Q: What is the target, and where does the binder sit?

A: The target is PqqD from Acetobacteraceae, a peptide chaperone in pyrroloquinoline quinone biosynthesis. A 90-residue minibinder lays its fourth helix against target helices and adjoining loops. All structures and outcomes here come from computation rather than measurement.

Q: The target sequence is: MQRALDHARCPAACVYGRSSRPRRLRRSPYTRGLHRVSVSETSVLKFTRGHRLQHDRVRDVWLIQAPEKAFIADPVAAAILRLVDGARPLSAIIDDLAASYQAPRDLIATDVQALLASLLDQKVLGA

The starting binder is: QRRFFEEVKEYILENVKSPKQAETVERLFSEFYRETMENLEVFSREDGAEKTIRFFKRMKELFLSNIPEEFHDEIDFFLRVMRLFVMKKQ

The predicted pose of the binder on its target:
């Protein structure tokens, strides 16, 4: 008897912030709705209750843990989220990241703000 | 980062509506991968930022011109993440 195990093994569908039920087109967490929350560089962000970043040491990947599911974070998203501590402003996080990349600070700021705005909209993070 | 690349490609492939669209997706991701690998050293150099930004702008235009609109935000985010990844200091 052939089971539908291919759909149950959605490791290929576990892209950052995506649902694990991909049988029909779903909007990515990165592209939700017509609105995005604005994120100022003066904002201090923290993980919402029940959410955290966790390292899976066996697979050497980072996971975003939520109350009912987990998502694999890509290495760039993980690097950003590891700096979220509920205490420092986003400007300090961006400055720290800019030291690690050969990219203009403005480019890093734009990308980081887009990622974090999506996570705020999804209530993974709070301000 | 190869895992992130494969997962985004496979997600789009699972959701396109025709074999012709799937063939286009495969071709564009393969072209992007090949050109990215050919230029990795340039992308990571301190003086390579302008070339990197120009490359990713061109890739975005290529993808958006050939891929259905419902995937455009996913492609934009994918290219944004990949751009930072290749610009990481050694």
């Amino acid at each position: 008897m052939q089971r539908a195990l291919d759909h149950a093994r959605c490791p290929a569908a576990c892209v950052y912030g995506r649902s694990s039920r991909p049988r029909r087109l779903r909007r990515s967490p990165y592209t939700r709705g017509l609105h995005r929350v604005s994120v100022s560089e003066t904002s201090v962000l923290k993980f919402t209750r029940g959410h955290r970043l966790q390292h899976d040491r066996v697979r050497d990947v980072w996971l975003i843990q939520a109350p009912e599911k987990a998502f694999i974070a890509d290495p760039v998203a993980a690097a950003i989220l590891r700096l979220v501590d509920g205490a420092r402003p986003l400007s300090a996080i961006i400055d720290d990241l800019a030291a690690s990349y050969q990219a203009p600070r403005d480019l890093i700021a734009t990308d980081v703000q887009a990622l974090l705005a999506s996570l705020l909209d999804q209530k993974v993070l709070g301000a | 980062q190869r895992r992130f690349f494969e997962e985004v490609k496979e997600y789009i492939l699972e959701n396109v509506k025709s074999p012709k669209q799937a063939e286009t997706v495969e071709r564009l991701f393969s072209e992007f991968y090949r050109e990215t690998m050919e230029n990795l050293e340039v992308f990571s150099r301190e003086d390579g930022a302008e070339k990197t930004i120009r490359f990713f702008k061109r890739m975005k235009e290529l993808f958006l011109s050939n891929i259905p609109e419902e995937f455009h935000d996913e492609i934009d985010f994918f290219l944004r993440v990949m751009r930072l990844f290749v610009m990481k200091k050694q």

Would you expect the first trial, E7Q, to loosen this binder's hold?

A: No, the predicted hold is about the same. In helix 1, E7 grazes target V15 and R18, while the glutamine grazes target A13. The charge seems to matter little, and the change is not kept.

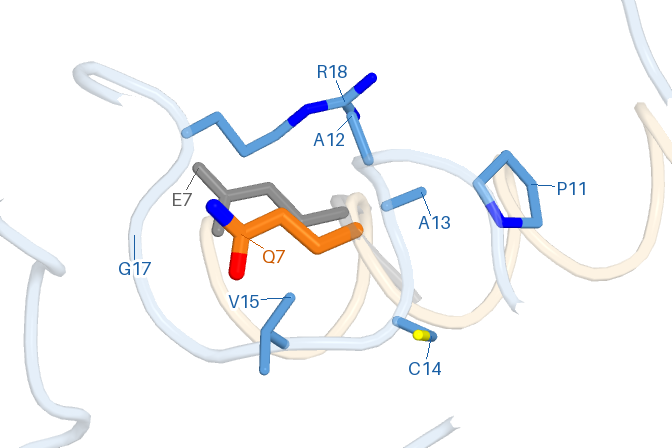
E7Q near target A13, V15 and R18, with the old side chain gray, the new one orange and target residues blue. Only one of the repeated predictions is pictured each time, with dashes for its possible hydrogen bonds; only those that persist from model to model count as bonds in the text.

Q: What does R80A do to affinity?

A: It reduces predicted affinity. R80, in helix 4, forms a salt bridge with target D111. Alanine still touches that aspartate but cannot pair with its charge, which probably explains the loss.

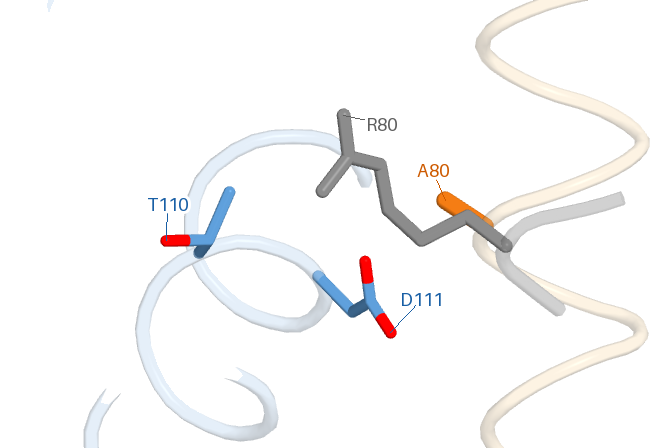
R80A beside target T110 and D111.

Q: Can F85S be regarded as beneficial?

A: Yes, it is predicted to help, giving the best design so far. Both side chains only brush target V76 from helix 4. The binder shifts and its F4 gains target Y16, but the contacts offer no clear explanation.

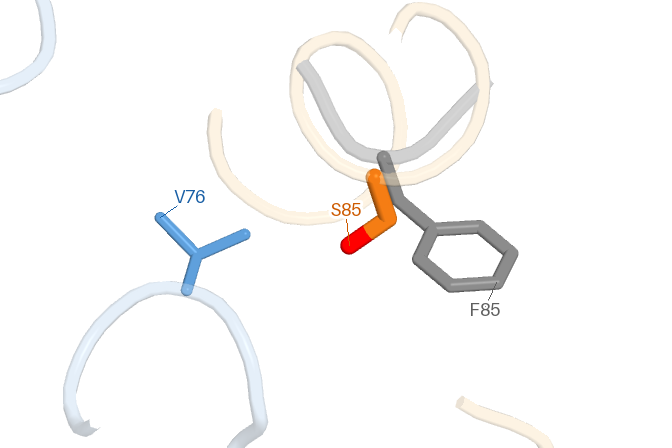
F85S near target V76.

Q: Would adding E46P be a step backward?

A: More like standing still, in the predictions. This loop residue goes from skimming target Q102 to resting against it, while binder F4 loses target Y16. The change is set aside.

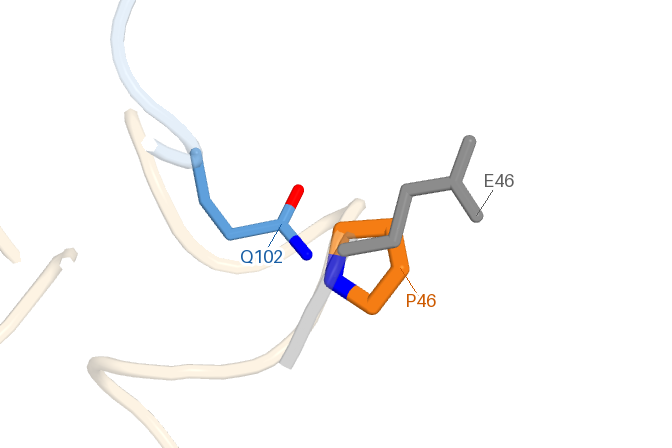
E46P beside target Q102.

Q: Would you expect E74D/F77W to loosen the hold?

A: No, the modelled hold tightens, and both helix 4 changes carry forward. Binder position 74 gives up faint contacts with target S28 to Y30. Binder position 77 loses target Y30, keeps L115 and gains a hydrogen bond to target D74, while binder R3 reaches target R59 and V61. Tryptophan's ring NH, which phenylalanine lacks, may help, but neither change is tested alone.

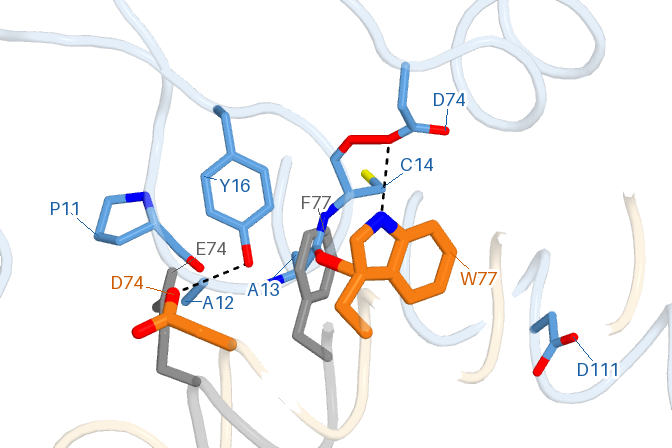
E74D/F77W with target A13, Y16, D74 and D111.

Q: What does Q1M/K88L do to affinity?

A: It leaves predicted affinity about level, so neither is kept. Binder position 1 loses a glancing contact with target P75. K88, just beyond helix 4, lies against target Y101, and leucine adds target V76, I80, L97 and I108. Binder R3 and F4 lose contacts as the pose shifts, perhaps offsetting that hydrophobic gain.

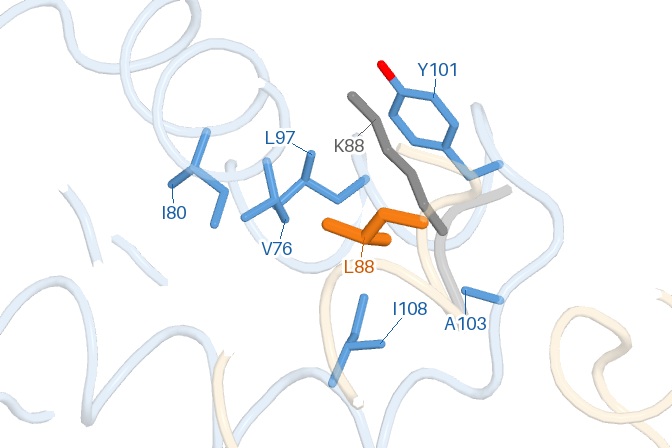
K88L among target V76, I80, L97, Y101 and I108, with the old binder laid onto the new pose.

Q: Is E7Q beneficial when tried on the best design so far?

A: No, it is predicted to be inconsequential again. E7 brushes target R9 and I72, and glutamine finds no lasting partner, as might be expected at the interface's edge.

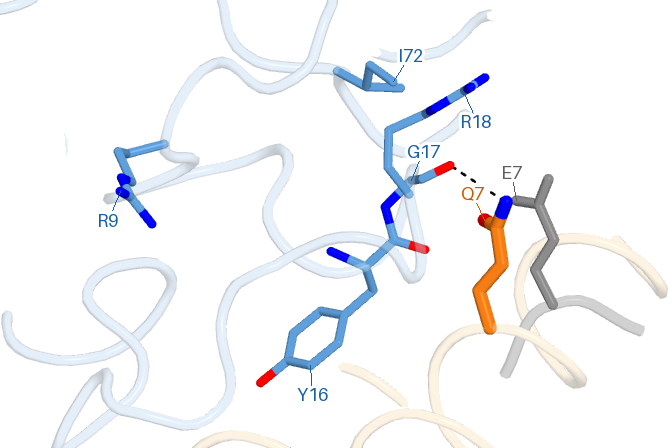
E7Q near target R9, R18 and I72.

Q: Would S44Y/D74L/W77Y be a step backward?

A: No, predicted binding stands still, and none is retained. Binder position 44, in helix 2, skims target Q102 either way, and binder position 74 stays unengaged. Tyrosine at 77 preserves the contact with target L115 and the hydrogen bond to target D74, adding A13 and C14. Its hydroxyl plausibly stands in for tryptophan's NH.

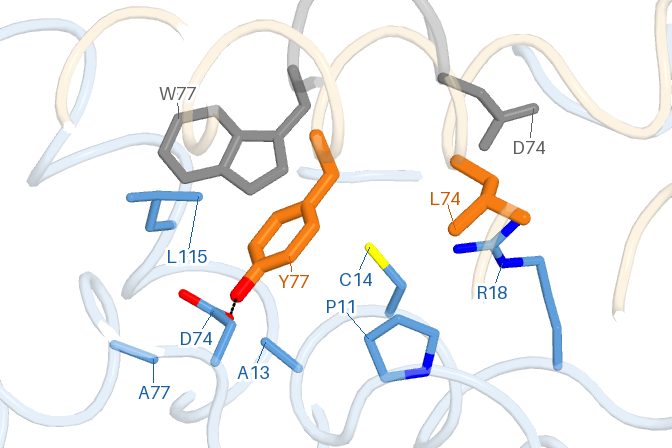
D74L/W77Y with target A13, C14, D74 and L115.

Q: Would you expect Y11F/E46P/D74E to loosen the hold?

A: No, the computed hold tightens, making this the best design so far. In helix 1, Y11 lies against target L25, whereas phenylalanine just grazes target R18. P46 settles against target Q102, and binder position 74, glutamate again, still has no steady partner. E46P alone makes little difference in its earlier trial, so the source of the gain is unclear.

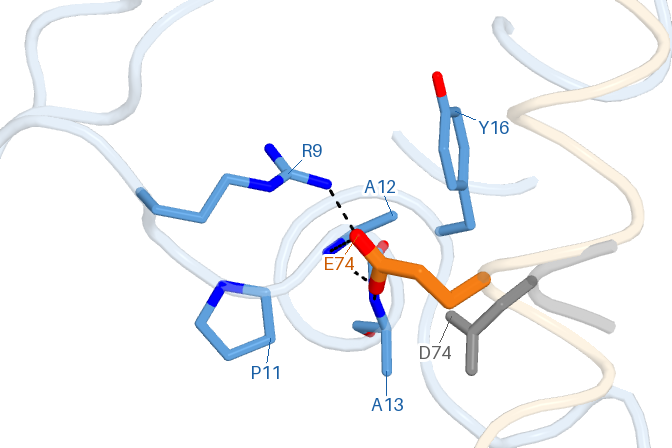
Binder D74E near target R9, P11 and Y16.

Q: What does F11W/R83V/K89Y do to affinity?

A: It sharply reduces predicted affinity, and the variant cannot be placed reliably on the target. Beforehand, F11 only grazes target R18, but R83 in helix 4 pairs with target D111, and K89 in the tail hydrogen-bonds to the backbone of target A99 and S100. Disturbing those two binder residues is the likelier cause.

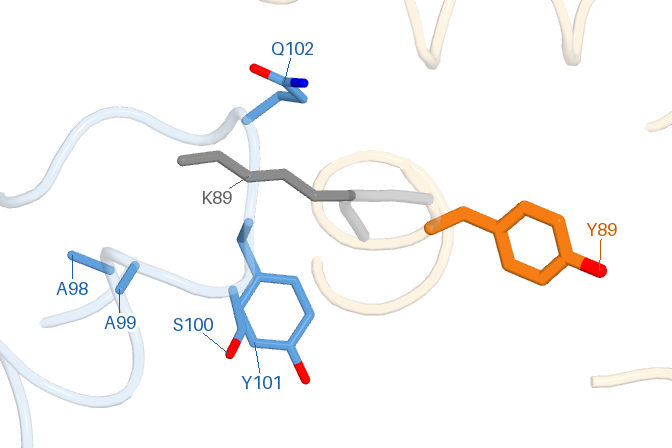
K89Y near target A99 to Q102, with the variant laid onto the earlier design's pose.

Q: Can E70R/M87L/K89F be regarded as beneficial?

A: No, it is predicted to be strongly detrimental. Binder position 70 stays unengaged. Leucine at 87, ending helix 4, loses packing against target Q102, and phenylalanine at 89 loses the hydrogen bond and packing with target A99. Both keep their backbone-to-backbone bonds, suggesting that the side chains matter too. Binder W77 also loses its bond to target D74.

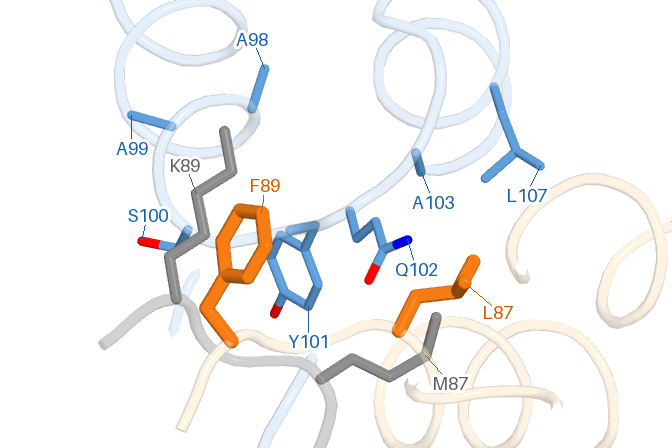
M87L/K89F along target A99 to A103.

Q: Would P46A/I53H/R83E be a step backward?

A: Yes, predicted binding worsens greatly, and no dependable bound arrangement emerges. Beforehand, P46 touches target Q102, while I53 in helix 3 and R83 both lean on target L107. The changes would put a more polar group by that leucine and an acid by target D111, and either could hurt.

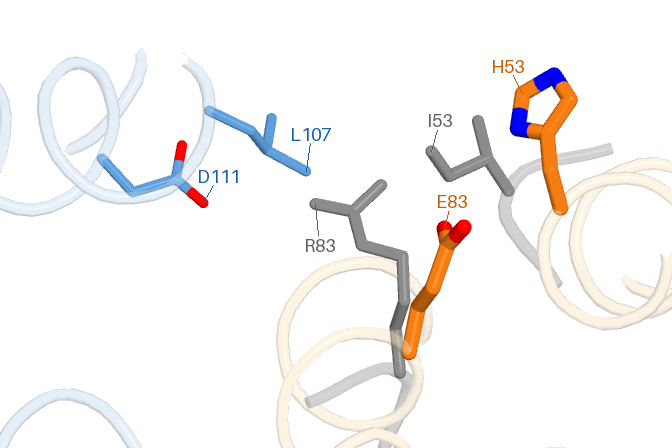
I53H/R83E with target L107 and D111.

Q: Would you expect V8E to loosen the hold?

A: Yes, the predicted hold loosens. V8, in helix 1, has no steady target contact, whereas glutamate forms salt bridges with target R24 and R26 in a shifted pose. Those gains do not explain the decline; losing valine might disturb the binder's own packing.

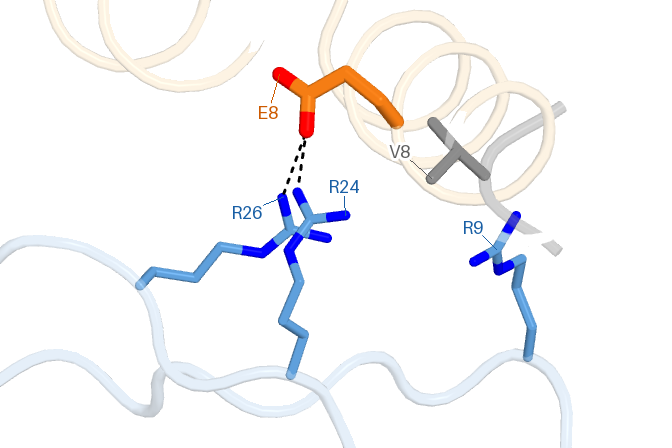
V8E near target R9, R24 and R26.

Q: What does R83M/L84M do to affinity?

A: It greatly reduces computed affinity. Methionine at 83 keeps target L107 but forfeits the salt bridge to D111. Next door, methionine at 84 keeps target V76 and Y101, trading D111 for A103, L107 and I108. Binder I53 and W77 also lose packing. The added hydrophobic contacts apparently cannot cover these losses.

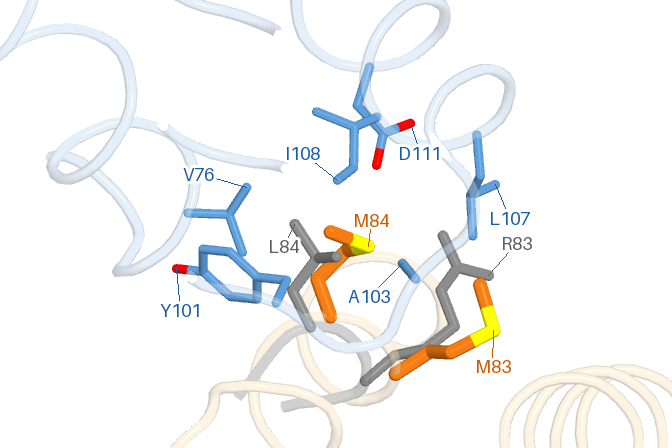
R83M/L84M among target V76, Y101, L107 and D111.

Q: Is E70W/R80N/L84E beneficial for engaging the target?

A: No, it is very detrimental in the predictions, and the binder sits differently. Previously unengaged, binder position 70 now meets target E68 and K69, while binder positions 80 and 84 lose their steady contacts. Removing a salt bridge to target D111 and putting an acid by V76 and Y101 probably undermines the original fit.

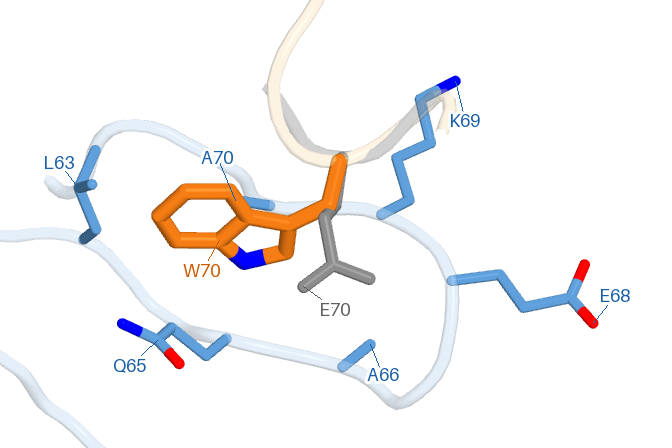
E70W near target E68 and K69, with the old binder laid onto the new pose.

Q: Would R80E/R83A be a step backward?

A: Yes, modelled binding is far worse. Both salt bridges to target D111 vanish: A83 has no lasting contact, and E80 brings a negative charge close to the aspartate, probably repelling it.

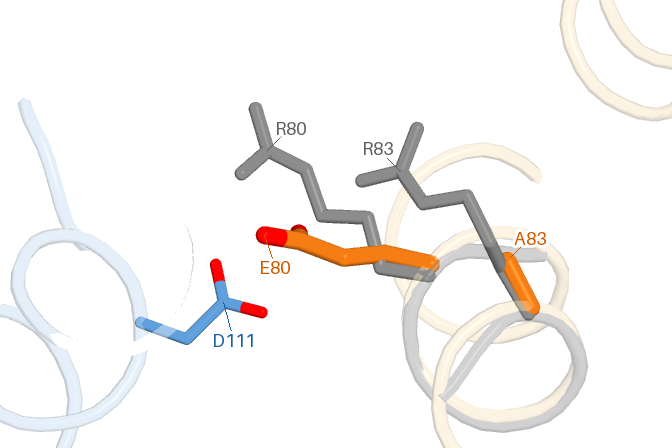
R80E/R83A beside target D111, with the old binder laid onto the new pose.

Q: Would you expect E74Q/R80Y to loosen the hold?

A: Yes, the predicted hold loosens greatly. In a different pose, the formerly unengaged binder position 74 hydrogen-bonds to target Y101 and Q102. Tyrosine at 80 touches target V76 and hydrogen-bonds to D111, seemingly a poor substitute for a charge pair, though the two changes are not separated.

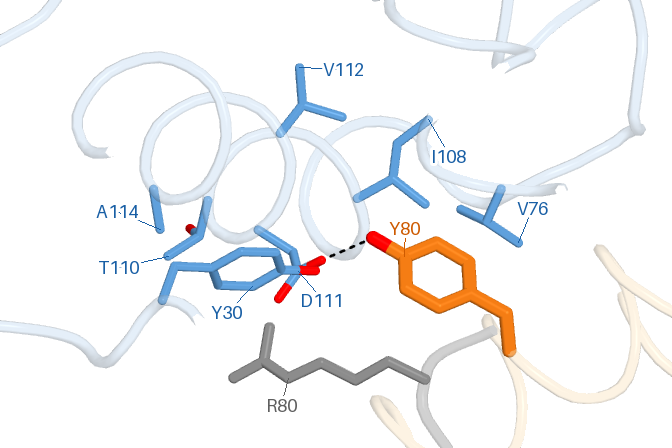
R80Y near target V76, D111 and A114.

Q: What does P46S/D73Q/W77Y do to affinity?

A: It reduces predicted affinity. Serine at 46 only skims target Q102, where proline sits closely. Binder position 73, in helix 4, goes from no steady contact to brushing target T31 and R32. Tyrosine at 77 retains target D74 and L115 and is tolerated in an earlier combination, so it cannot be singled out.

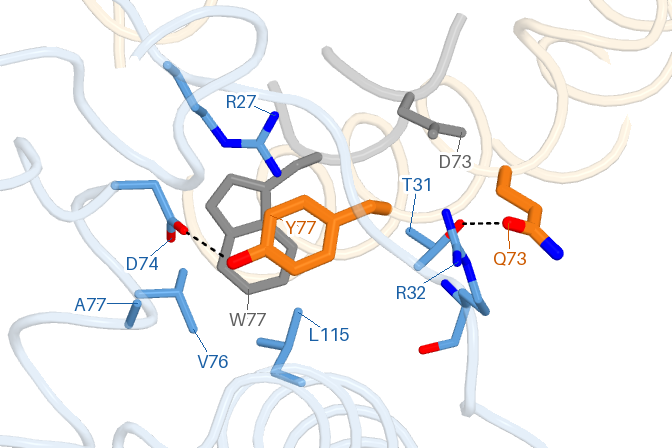
D73Q/W77Y with target T31, R32, D74 and L115.

Q: Which design is best overall?

A: The one carrying Y11F/E46P/F77W/F85S, predicted to bind far better than the start, with a confidently modelled interface. Its sequence is: QRRFFEEVKEFILENVKSPKQAETVERLFSEFYRETMENLEVFSRPDGAEKTIRFFKRMKELFLSNIPEEFHDEIDWFLRVMRLSVMKKQ

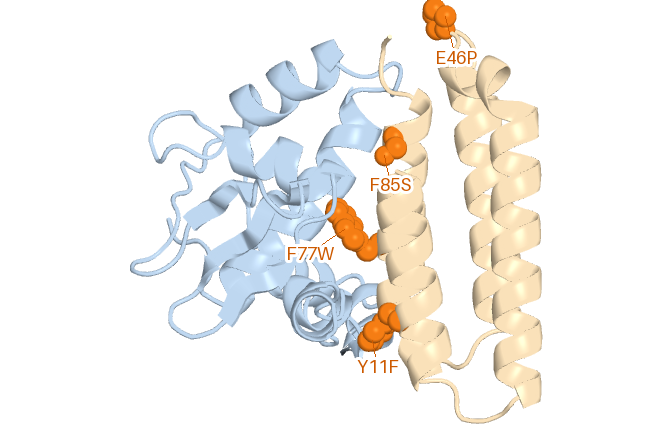
The whole final complex, with the target pale blue, the binder pale orange and side chains differing from the start as orange spheres.

Q: What does this target want from a binder?

A: The predictions favor arginines at binder positions 80 and 83, both paired with target D111. Every variant replacing either fares worse, although only R80 is changed alone. Around them, hydrophobic I53, V81 and L84 cover target L107, V76 and Y101.

The favored design also has an aromatic hydrogen-bond donor at binder position 77, reaching target D74 and L115, and serine rather than phenylalanine at 85. Binder M87 and K89 lie along target A99 to A103, with P46 against target Q102.

The predictions argue against acids facing target D111, glutamate at binder position 8 and, on evidence from combined changes, aromatics at 89. They favor preserving the central charge pairs and hydrogen bonds over simply adding contacts.